Researcher: The target is the small subunit of exodeoxyribonuclease 7 from Verrucomicrobiota, and the binder is an 81-residue minibinder.

The target sequence is MNVTFEEALSSLEKVVETLETGDIPLAELVKKYEEGLMFLKICENQLKDAELKIQQISQDNTQTTFNGLE

The starting binder is SPKEELELAVRISREIAEIAERSGIYSEPVLRFFKIQIRNLRIEKEIYDDLSEELKKEMEEVIEELEKLVEKIERELRKAS

Folding the sequences together gives this model.
């Protein structure tokens, strides 16, 4: 199962909406922070994967992928 | 216990801040996430009178870090208009 960057960011937005609109006990607040952290880590991993592909292509001495990064 | 849960909340908030800063994920949901974390940490610090001075200091440090990131993110989002 592969969660996209945009899907993870959308899920984070739902976590934030819950935190903004409800009075929630400290234990539930902690769980929402953990959910937000999970989605943010997914976003980070998607960025890391893209960065690694760019580094691998640079080591393979191809110029066209640098133009695609920007 | 509330103290243990609050200690965990502080640790998670710090980790969230570190990831956002090192990854540069500066978006509206992330900005709002930091703002609500700041608000909740301030409320929790005031609600629990028997917190250790060490925990209070950690909460203040995380709040300050989050506030700096909020300012940075707001600048970046303003540029994007």
């Amino acid at each position: 199962m592969n969660v996209t960057f945009e899907e993870a960011l959308s899920s984070l937005e739902k976590v934030v909406e819950t935190l903004e609109t409800g009075d929630i006990p400290l234990a539930e607040l902690v769980k929402k922070y953990e959910e937000g952290l999970m989605f943010l880590k997914i976003c980070e991993n998607q960025l890391k994967d893209a960065e690694l592909k760019i580094q691998q292509i640079s080591q393979d001495n191809t110029q066209t992928t640098f133009n695609g990064l920007e | 216990s509330p103290k243990e849960e609050l200690e965990l909340a502080v640790r998670i908030s710090r980790e969230i801040a570190e990831i956002a800063e090192r990854s540069g994920i500066y978006s509206e949901p992330v900005l709002r996430f930091f703002k609500i974390q700041i608000r909740n940490l301030r409320i929790e610090k005031e609600i629990y009178d028997d917190l250790s001075e060490e925990l209070k200091k950690e909460m203040e440090e995380v709040i300050e870090e989050l506030e700096k990131l909020v300012e940075k993110i707001e600048r970046e989002l303003r540029k994007a208009s």

What does the site look like?

Modeller: It is a mostly helical surface, with hydrophobic residues such as Val16, Leu19, Tyr33, Leu37 and Leu40 bordered by charged ones, including Glu13, Glu20, Glu34, Lys41 and Glu44. The binder covers it with its first two helices and nearby loops. All structures and outcomes here are computed, and no claim about binding has been tested experimentally. Each design is compared with the template, the best design so far.

Researcher: What does L8R+I36V do to the starting binder?

Modeller: It brings a predicted gain and becomes the template. In helix 1, Arg8 keeps leucine's contact with the target's Val30 and adds a salt bridge to Glu34. In helix 2, the smaller Val36 still meets Leu19 and Glu20. Binder Arg39 gains a hydrogen bond to the target's Leu19 backbone, while binder Asn40 loses its bond to Tyr33. The new charge pair plausibly helps, but neither edit is tested alone.

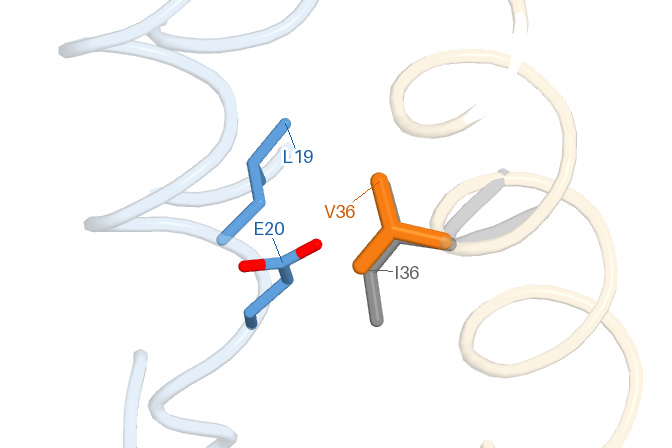
I36V beside target Leu19 and Glu20, with the old side chain gray, the new one orange and target residues blue. Only one of the repeated predictions is pictured each time, with dashes for its possible hydrogen bonds; some don't hold up in repeat predictions, and the text doesn't count them.

Researcher: And I12T+Y26F?

Modeller: The modelled interface improves, so both edits are carried forward. Thr12, in helix 1, touches the target's Tyr33, Glu34 and Leu37 just as isoleucine does. Binder position 26, in a loop, has no lasting target contact with either ring. The contacts do not explain the gain.

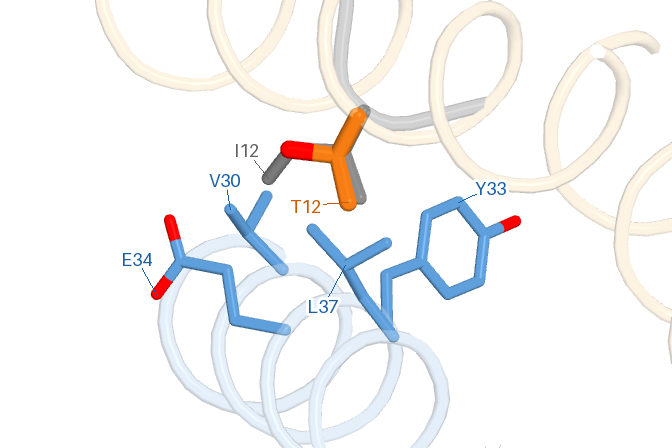
I12T with target Val30, Tyr33, Glu34 and Leu37.

Researcher: How does R32L fare?

Modeller: It underperforms badly in silico. Arg32, in helix 2, lies against the target's Val16 and forms salt bridges with Glu13 and Glu20. Leucine keeps only Val16, and binder Pro29 also loses Leu9. This acidic patch appears to need a long, positively charged partner.

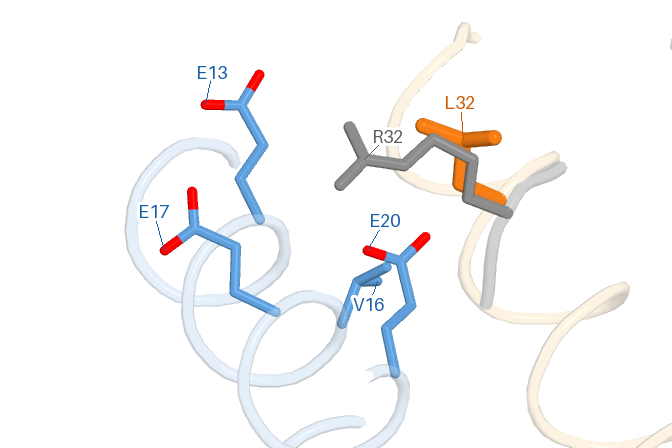
R32L with target Glu13, Val16, Glu17 and Glu20.

Researcher: What about T12R?

Modeller: The prediction is essentially unchanged, and Thr12 stays. Arginine forms a salt bridge with the target's Glu34 but gives up Tyr33 and Leu37, while binder Ile16 picks up Tyr33. The gains and losses may cancel, especially as Arg8 already pairs with Glu34.

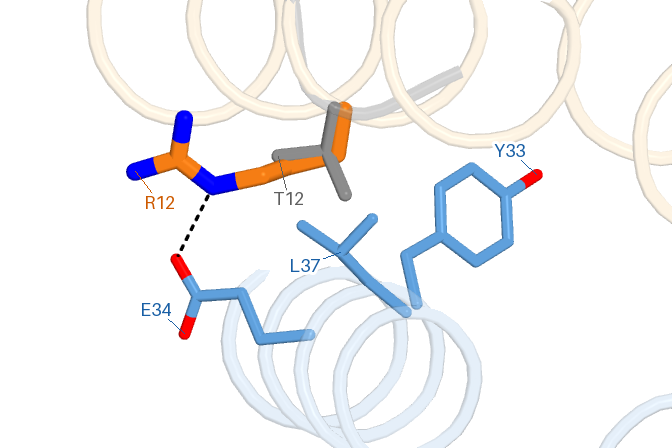
T12R with target Tyr33, Glu34 and Leu37.

Researcher: What happens with P29A+R32K?

Modeller: The pair is expected to hurt. Both sit in helix 2, where Ala29 keeps proline's contact with the target's Glu13 but loses Leu9. Lys32 only grazes Val16 and Glu20 and makes neither salt bridge. Positive charge alone may be insufficient without arginine's reach and broad guanidinium group, though the alanine could share the blame.

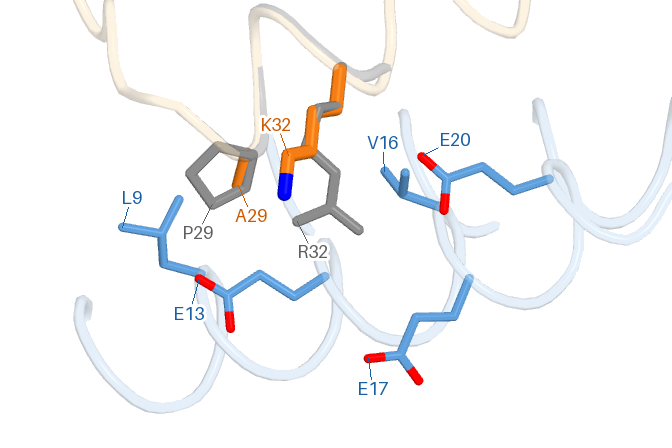
P29A+R32K with target Leu9, Glu13, Val16, Glu17 and Glu20.

Researcher: How does I16P+E44K compare?

Modeller: The modelled interface deteriorates. In helix 2, Lys44 keeps glutamate's contact with the target's Leu26, adds Leu29 and hydrogen-bonds to the Ile24 backbone. Pro16 retains Leu37 and adds Tyr33, but binder Thr12 loses Tyr33, Glu34 and Leu37. Proline cannot donate a backbone hydrogen bond, so it may distort helix 1 enough to outweigh the additions.

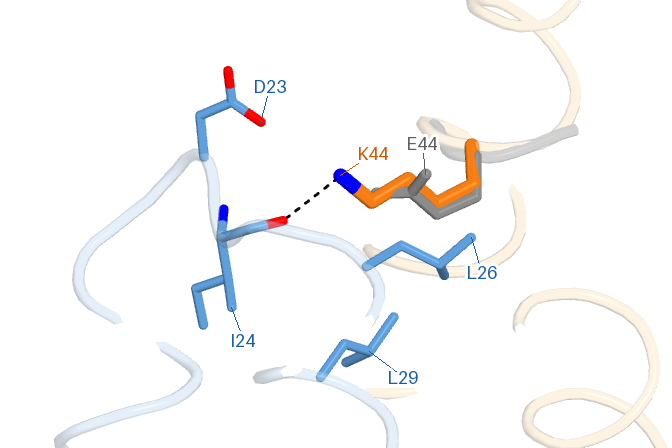
E44K with target Asp23, Ile24, Leu26 and Leu29.

Researcher: And P29R+F33L?

Modeller: That is a predicted loss. Arg29 keeps proline's contacts with the target's Leu9 and Glu13. Phe33, in helix 2, spans Leu12, Val16, Leu19 and Gly36, whereas leucine reaches only Val16. Binder Ile25 also loses Phe5. An underfilled hydrophobic patch is the likeliest cause.

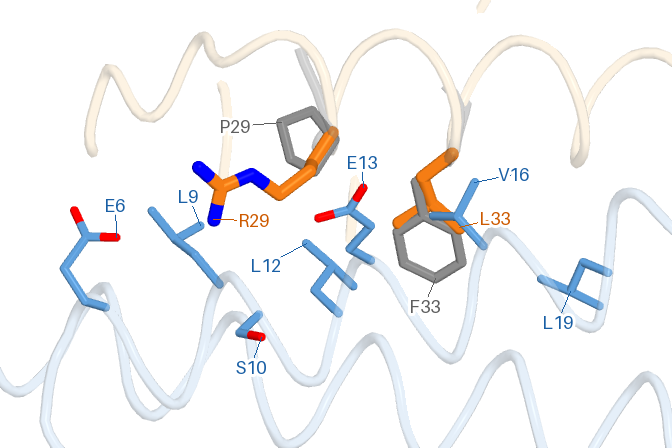
P29R+F33L with target Glu6, Leu9, Ser10, Leu12, Glu13, Val16 and Leu19.

Researcher: What comes of V36L+N40L?

Modeller: It underperforms in silico, and the binder sits differently. Position 36 moves from the target's Leu19 and Glu20 to Leu12, Glu13 and Val16, while position 40 leaves Leu29 for Val16 and Tyr33. The added hydrophobic bulk on helix 2 may fit the original arrangement poorly.

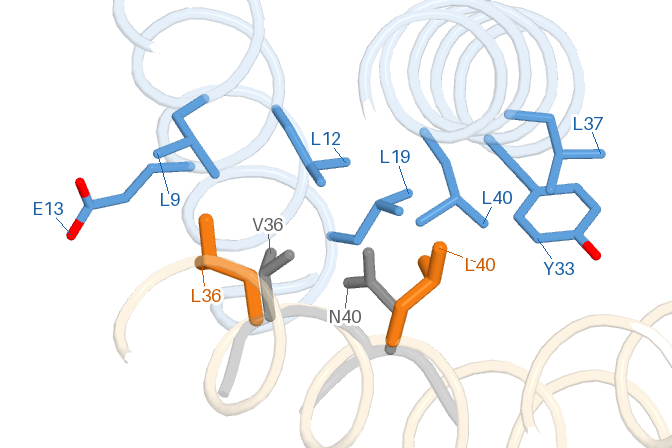
V36L+N40L, with the old binder overlaid on the new pose, and target Leu9, Leu12, Glu13, Leu19, Tyr33, Leu37 and Leu40.

Researcher: What about I16V+I19Y, both in helix 1?

Modeller: The predicted loss is large. Binder Val16 still touches the target's Leu37. Tyr19 keeps isoleucine's contacts with Leu40, Lys41 and Glu44 and adds Leu37, while binder Pro29 loses Leu9. The ring might nudge the binder out of place, but the contacts hardly account for so steep a drop.

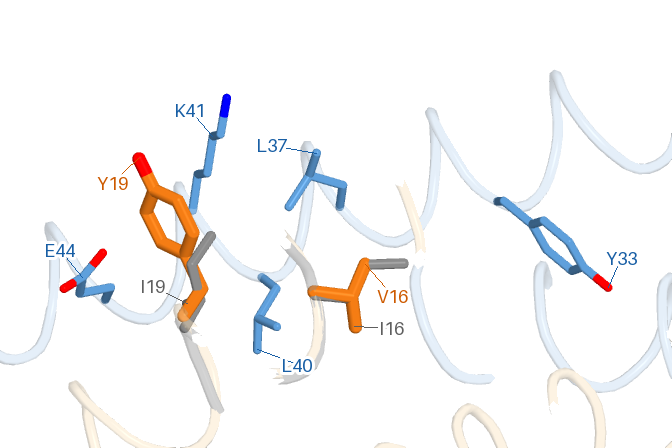
I16V+I19Y with target Tyr33, Leu37, Leu40, Lys41 and Glu44.

Researcher: How does R8K+V36A do?

Modeller: These edits are expected to hurt. Lys8 stays against the target's Val30 but loses the Glu34 salt bridge, and Ala36 keeps Leu19 but loses Glu20. Binder Asn40 gains a hydrogen bond to the Leu19 backbone and binder Glu44 reaches Leu29, apparently without making up for the shorter side chains.

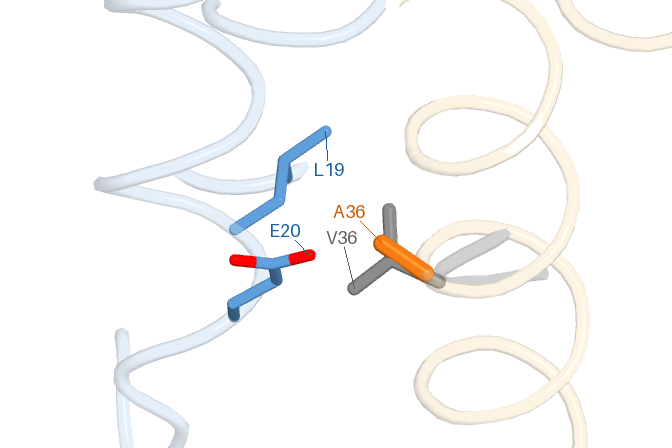
V36A with target Leu19 and Glu20.

Researcher: And I25K+E44L?

Modeller: The modelled interface deteriorates sharply. Ile25, in the loop between the helices, nestles among the target's Phe5, Leu40, Cys43, Glu44 and Leu47. Lysine merely brushes Leu47 and Glu51, and binder Ser23 loses the target's Glu44. Binder Leu44 keeps Leu26 and adds Leu29, so the likelier cause is replacing a hydrophobic anchor with a charge.

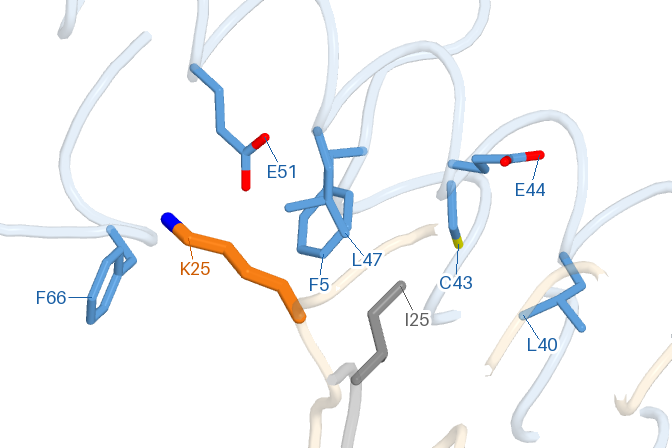
I25K with target Phe5, Leu40, Cys43, Glu44, Leu47, Glu51 and Phe66.

Researcher: What does A20W+V36Y give?

Modeller: A large predicted loss, with no reliable placement of the binder and so no new contacts to read. In the template, Ala20 in helix 1 only skims the target's Leu40, and Val36 rests against Leu19 and Glu20. Either position may lack room for a large ring.

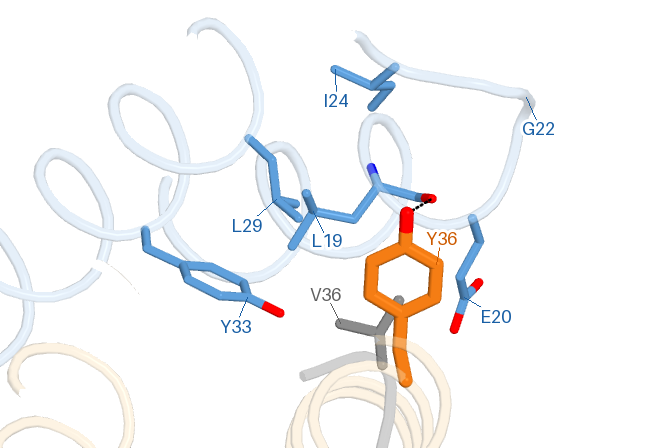
V36Y with target Leu19, Glu20, Gly22, Ile24, Leu29 and Tyr33.

Researcher: What about I25Y+F33W?

Modeller: It underperforms by a wide margin in silico. Tyr25 keeps the target's Phe5 and Leu47 but loses Leu40, Cys43 and Glu44. Trp33 retains Leu12, Val16 and Gly36, trading Leu19 for Leu37 and Leu40. Binder Arg22 also comes near the like-charged Lys48. Shape seems to matter at these anchors as well as hydrophobicity, though their effects cannot be separated.

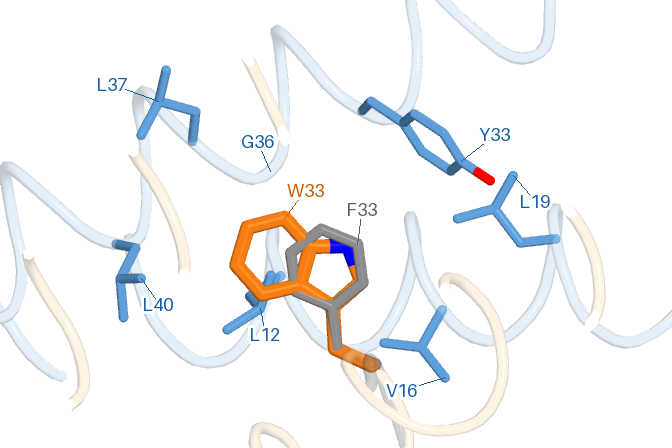
F33W with target Leu12, Val16, Leu19, Tyr33, Gly36, Leu37 and Leu40.

Researcher: How does E5Y+R32S fare?

Modeller: It is expected to hurt considerably. Early in helix 1, Tyr5 keeps glutamate's contacts with the target's Leu26 and Ala27 and adds Val30. Ser32 touches Val16 but loses the salt bridges to Glu13 and Glu20. That resembles R32L, so losing arginine could be explanation enough.

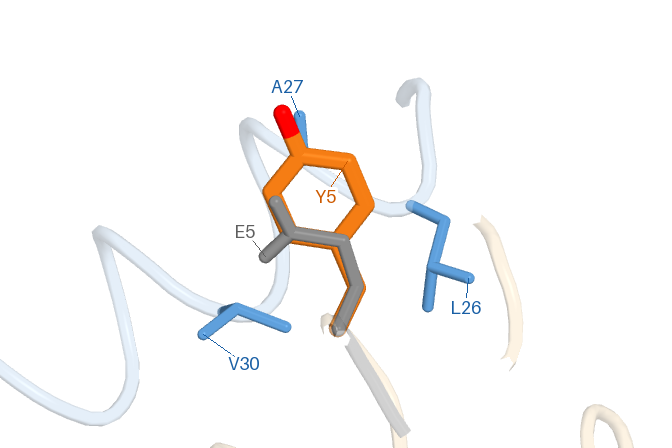
E5Y with target Leu26, Ala27 and Val30.

Researcher: And L41Y?

Modeller: It outperforms the template in silico and replaces it. Position 41, in helix 2, makes only glancing contact with the target's Tyr33, as leucine or tyrosine. Neighbouring Asn40 regains its hydrogen bond to Tyr33, while binder Glu44 loses Leu26. The benefit may be indirect, through a small adjustment of the helix.

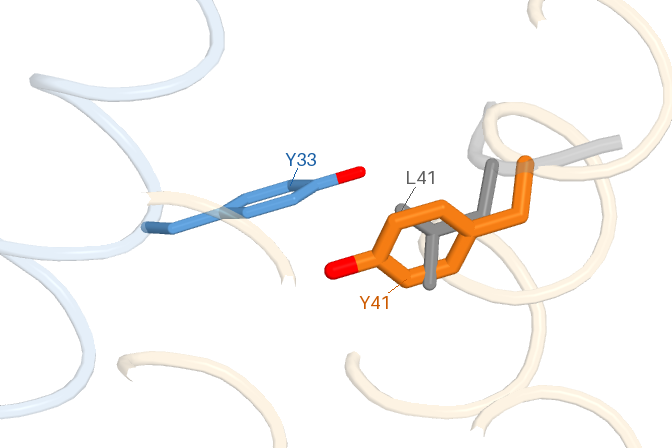
L41Y with target Tyr33.

Researcher: What happens with A20L+Q37Y?

Modeller: The predicted loss is severe, and the binder has no dependable docking position. In the template, Gln37 in helix 2 lies against the target's Tyr33, and Ala20 is at the fringe of Leu40. Both designs that enlarge Ala20 end this way, suggesting crowding, but each carries another bulky edit.

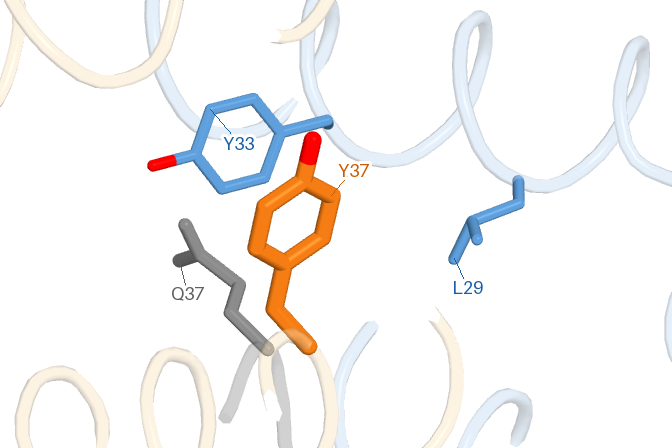
Q37Y with target Leu29 and Tyr33.

Researcher: What about R32F+F33L?

Modeller: The modelled interface deteriorates. Phe32 forms no salt bridges and scarcely reaches the target's Val16. Leu33 keeps Val16 but loses Leu12, Leu19, Tyr33 and Gly36. Binder Glu15 also loses its salt bridge to Lys41, and Ile25 loses Phe5. Both charge pairing and hydrophobic coverage suffer, though the contacts do not explain why the drop is milder than with R32L.

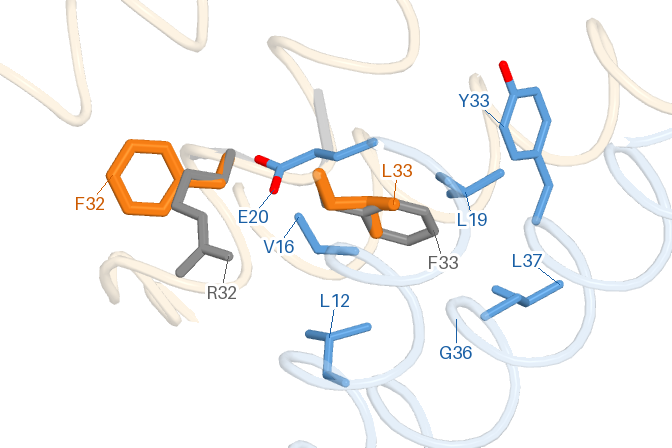
R32F+F33L with target Leu12, Val16, Leu19, Glu20, Tyr33, Gly36 and Leu37.

Researcher: And N40H?

Modeller: It underperforms heavily in silico. Asn40, in helix 2, touches the target's Leu29 and hydrogen-bonds to Tyr33. Histidine loses both and meets Val16 instead, and binder Arg39 loses its bond to the Leu19 backbone. The ring probably cannot fit where the compact amide does.

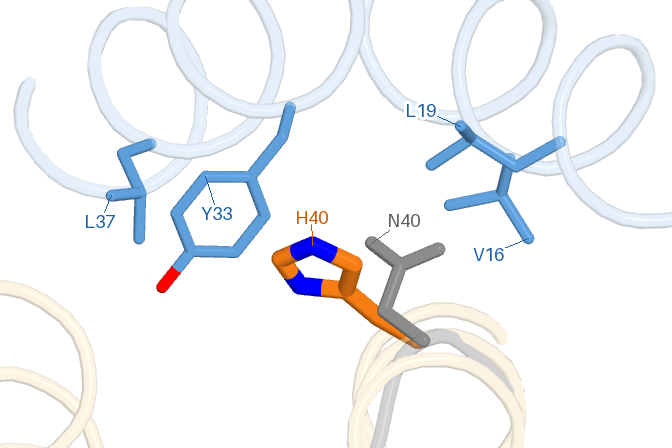
N40H, with the old binder overlaid on the new pose, and target Val16, Leu19, Tyr33 and Leu37.

Researcher: Which design is best overall?

Modeller: The one carrying L8R+I12T+Y26F+I36V+L41Y. It far outperforms the starting binder in silico, and its interface is predicted with confidence.

Its sequence is SPKEELERAVRTSREIAEIAERSGIFSEPVLRFFKVQIRNYRIEKEIYDDLSEELKKEMEEVIEELEKLVEKIERELRKAS

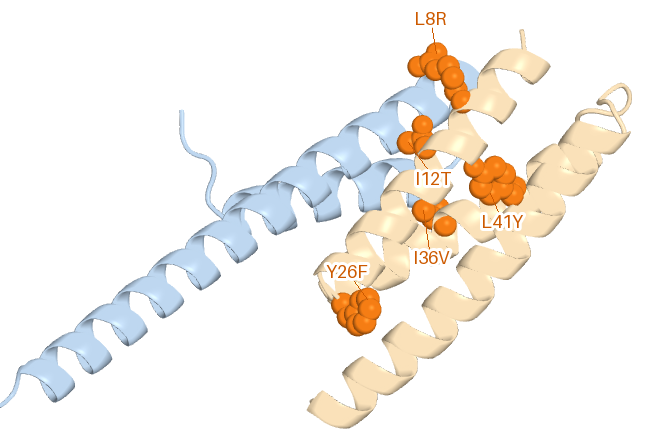
The final complex, with the target pale blue, the binder pale orange and side chains that differ from the start as orange spheres.

Researcher: What does this target want from a binder?

Modeller: The predictions favor hydrophobic anchors of the right shape: binder Phe33 over the target's Leu12, Val16 and Leu19, Ile25 between Phe5 and Leu40, and Ile16 and Ile19 along Leu37 and Leu40. Around them, they favor Arg32 pairing with Glu13 and Glu20, Arg8 with Glu34, and Glu15 and Arg22 with Lys41 and Glu44. Compact Asn40 suits the target's Tyr33, with tyrosine beside it at binder position 41. Binder position 12 is more permissive, while modest side chains seem preferable at 20 and 36.

They disfavor replacing Arg32 or Asn40, the clearest lessons because single edits isolate them. Paired edits also argue against lysine in place of arginine, proline within helix 1, charge at position 25, resizing Phe33, and extra bulk at positions 19, 20, 25, 36 and 37.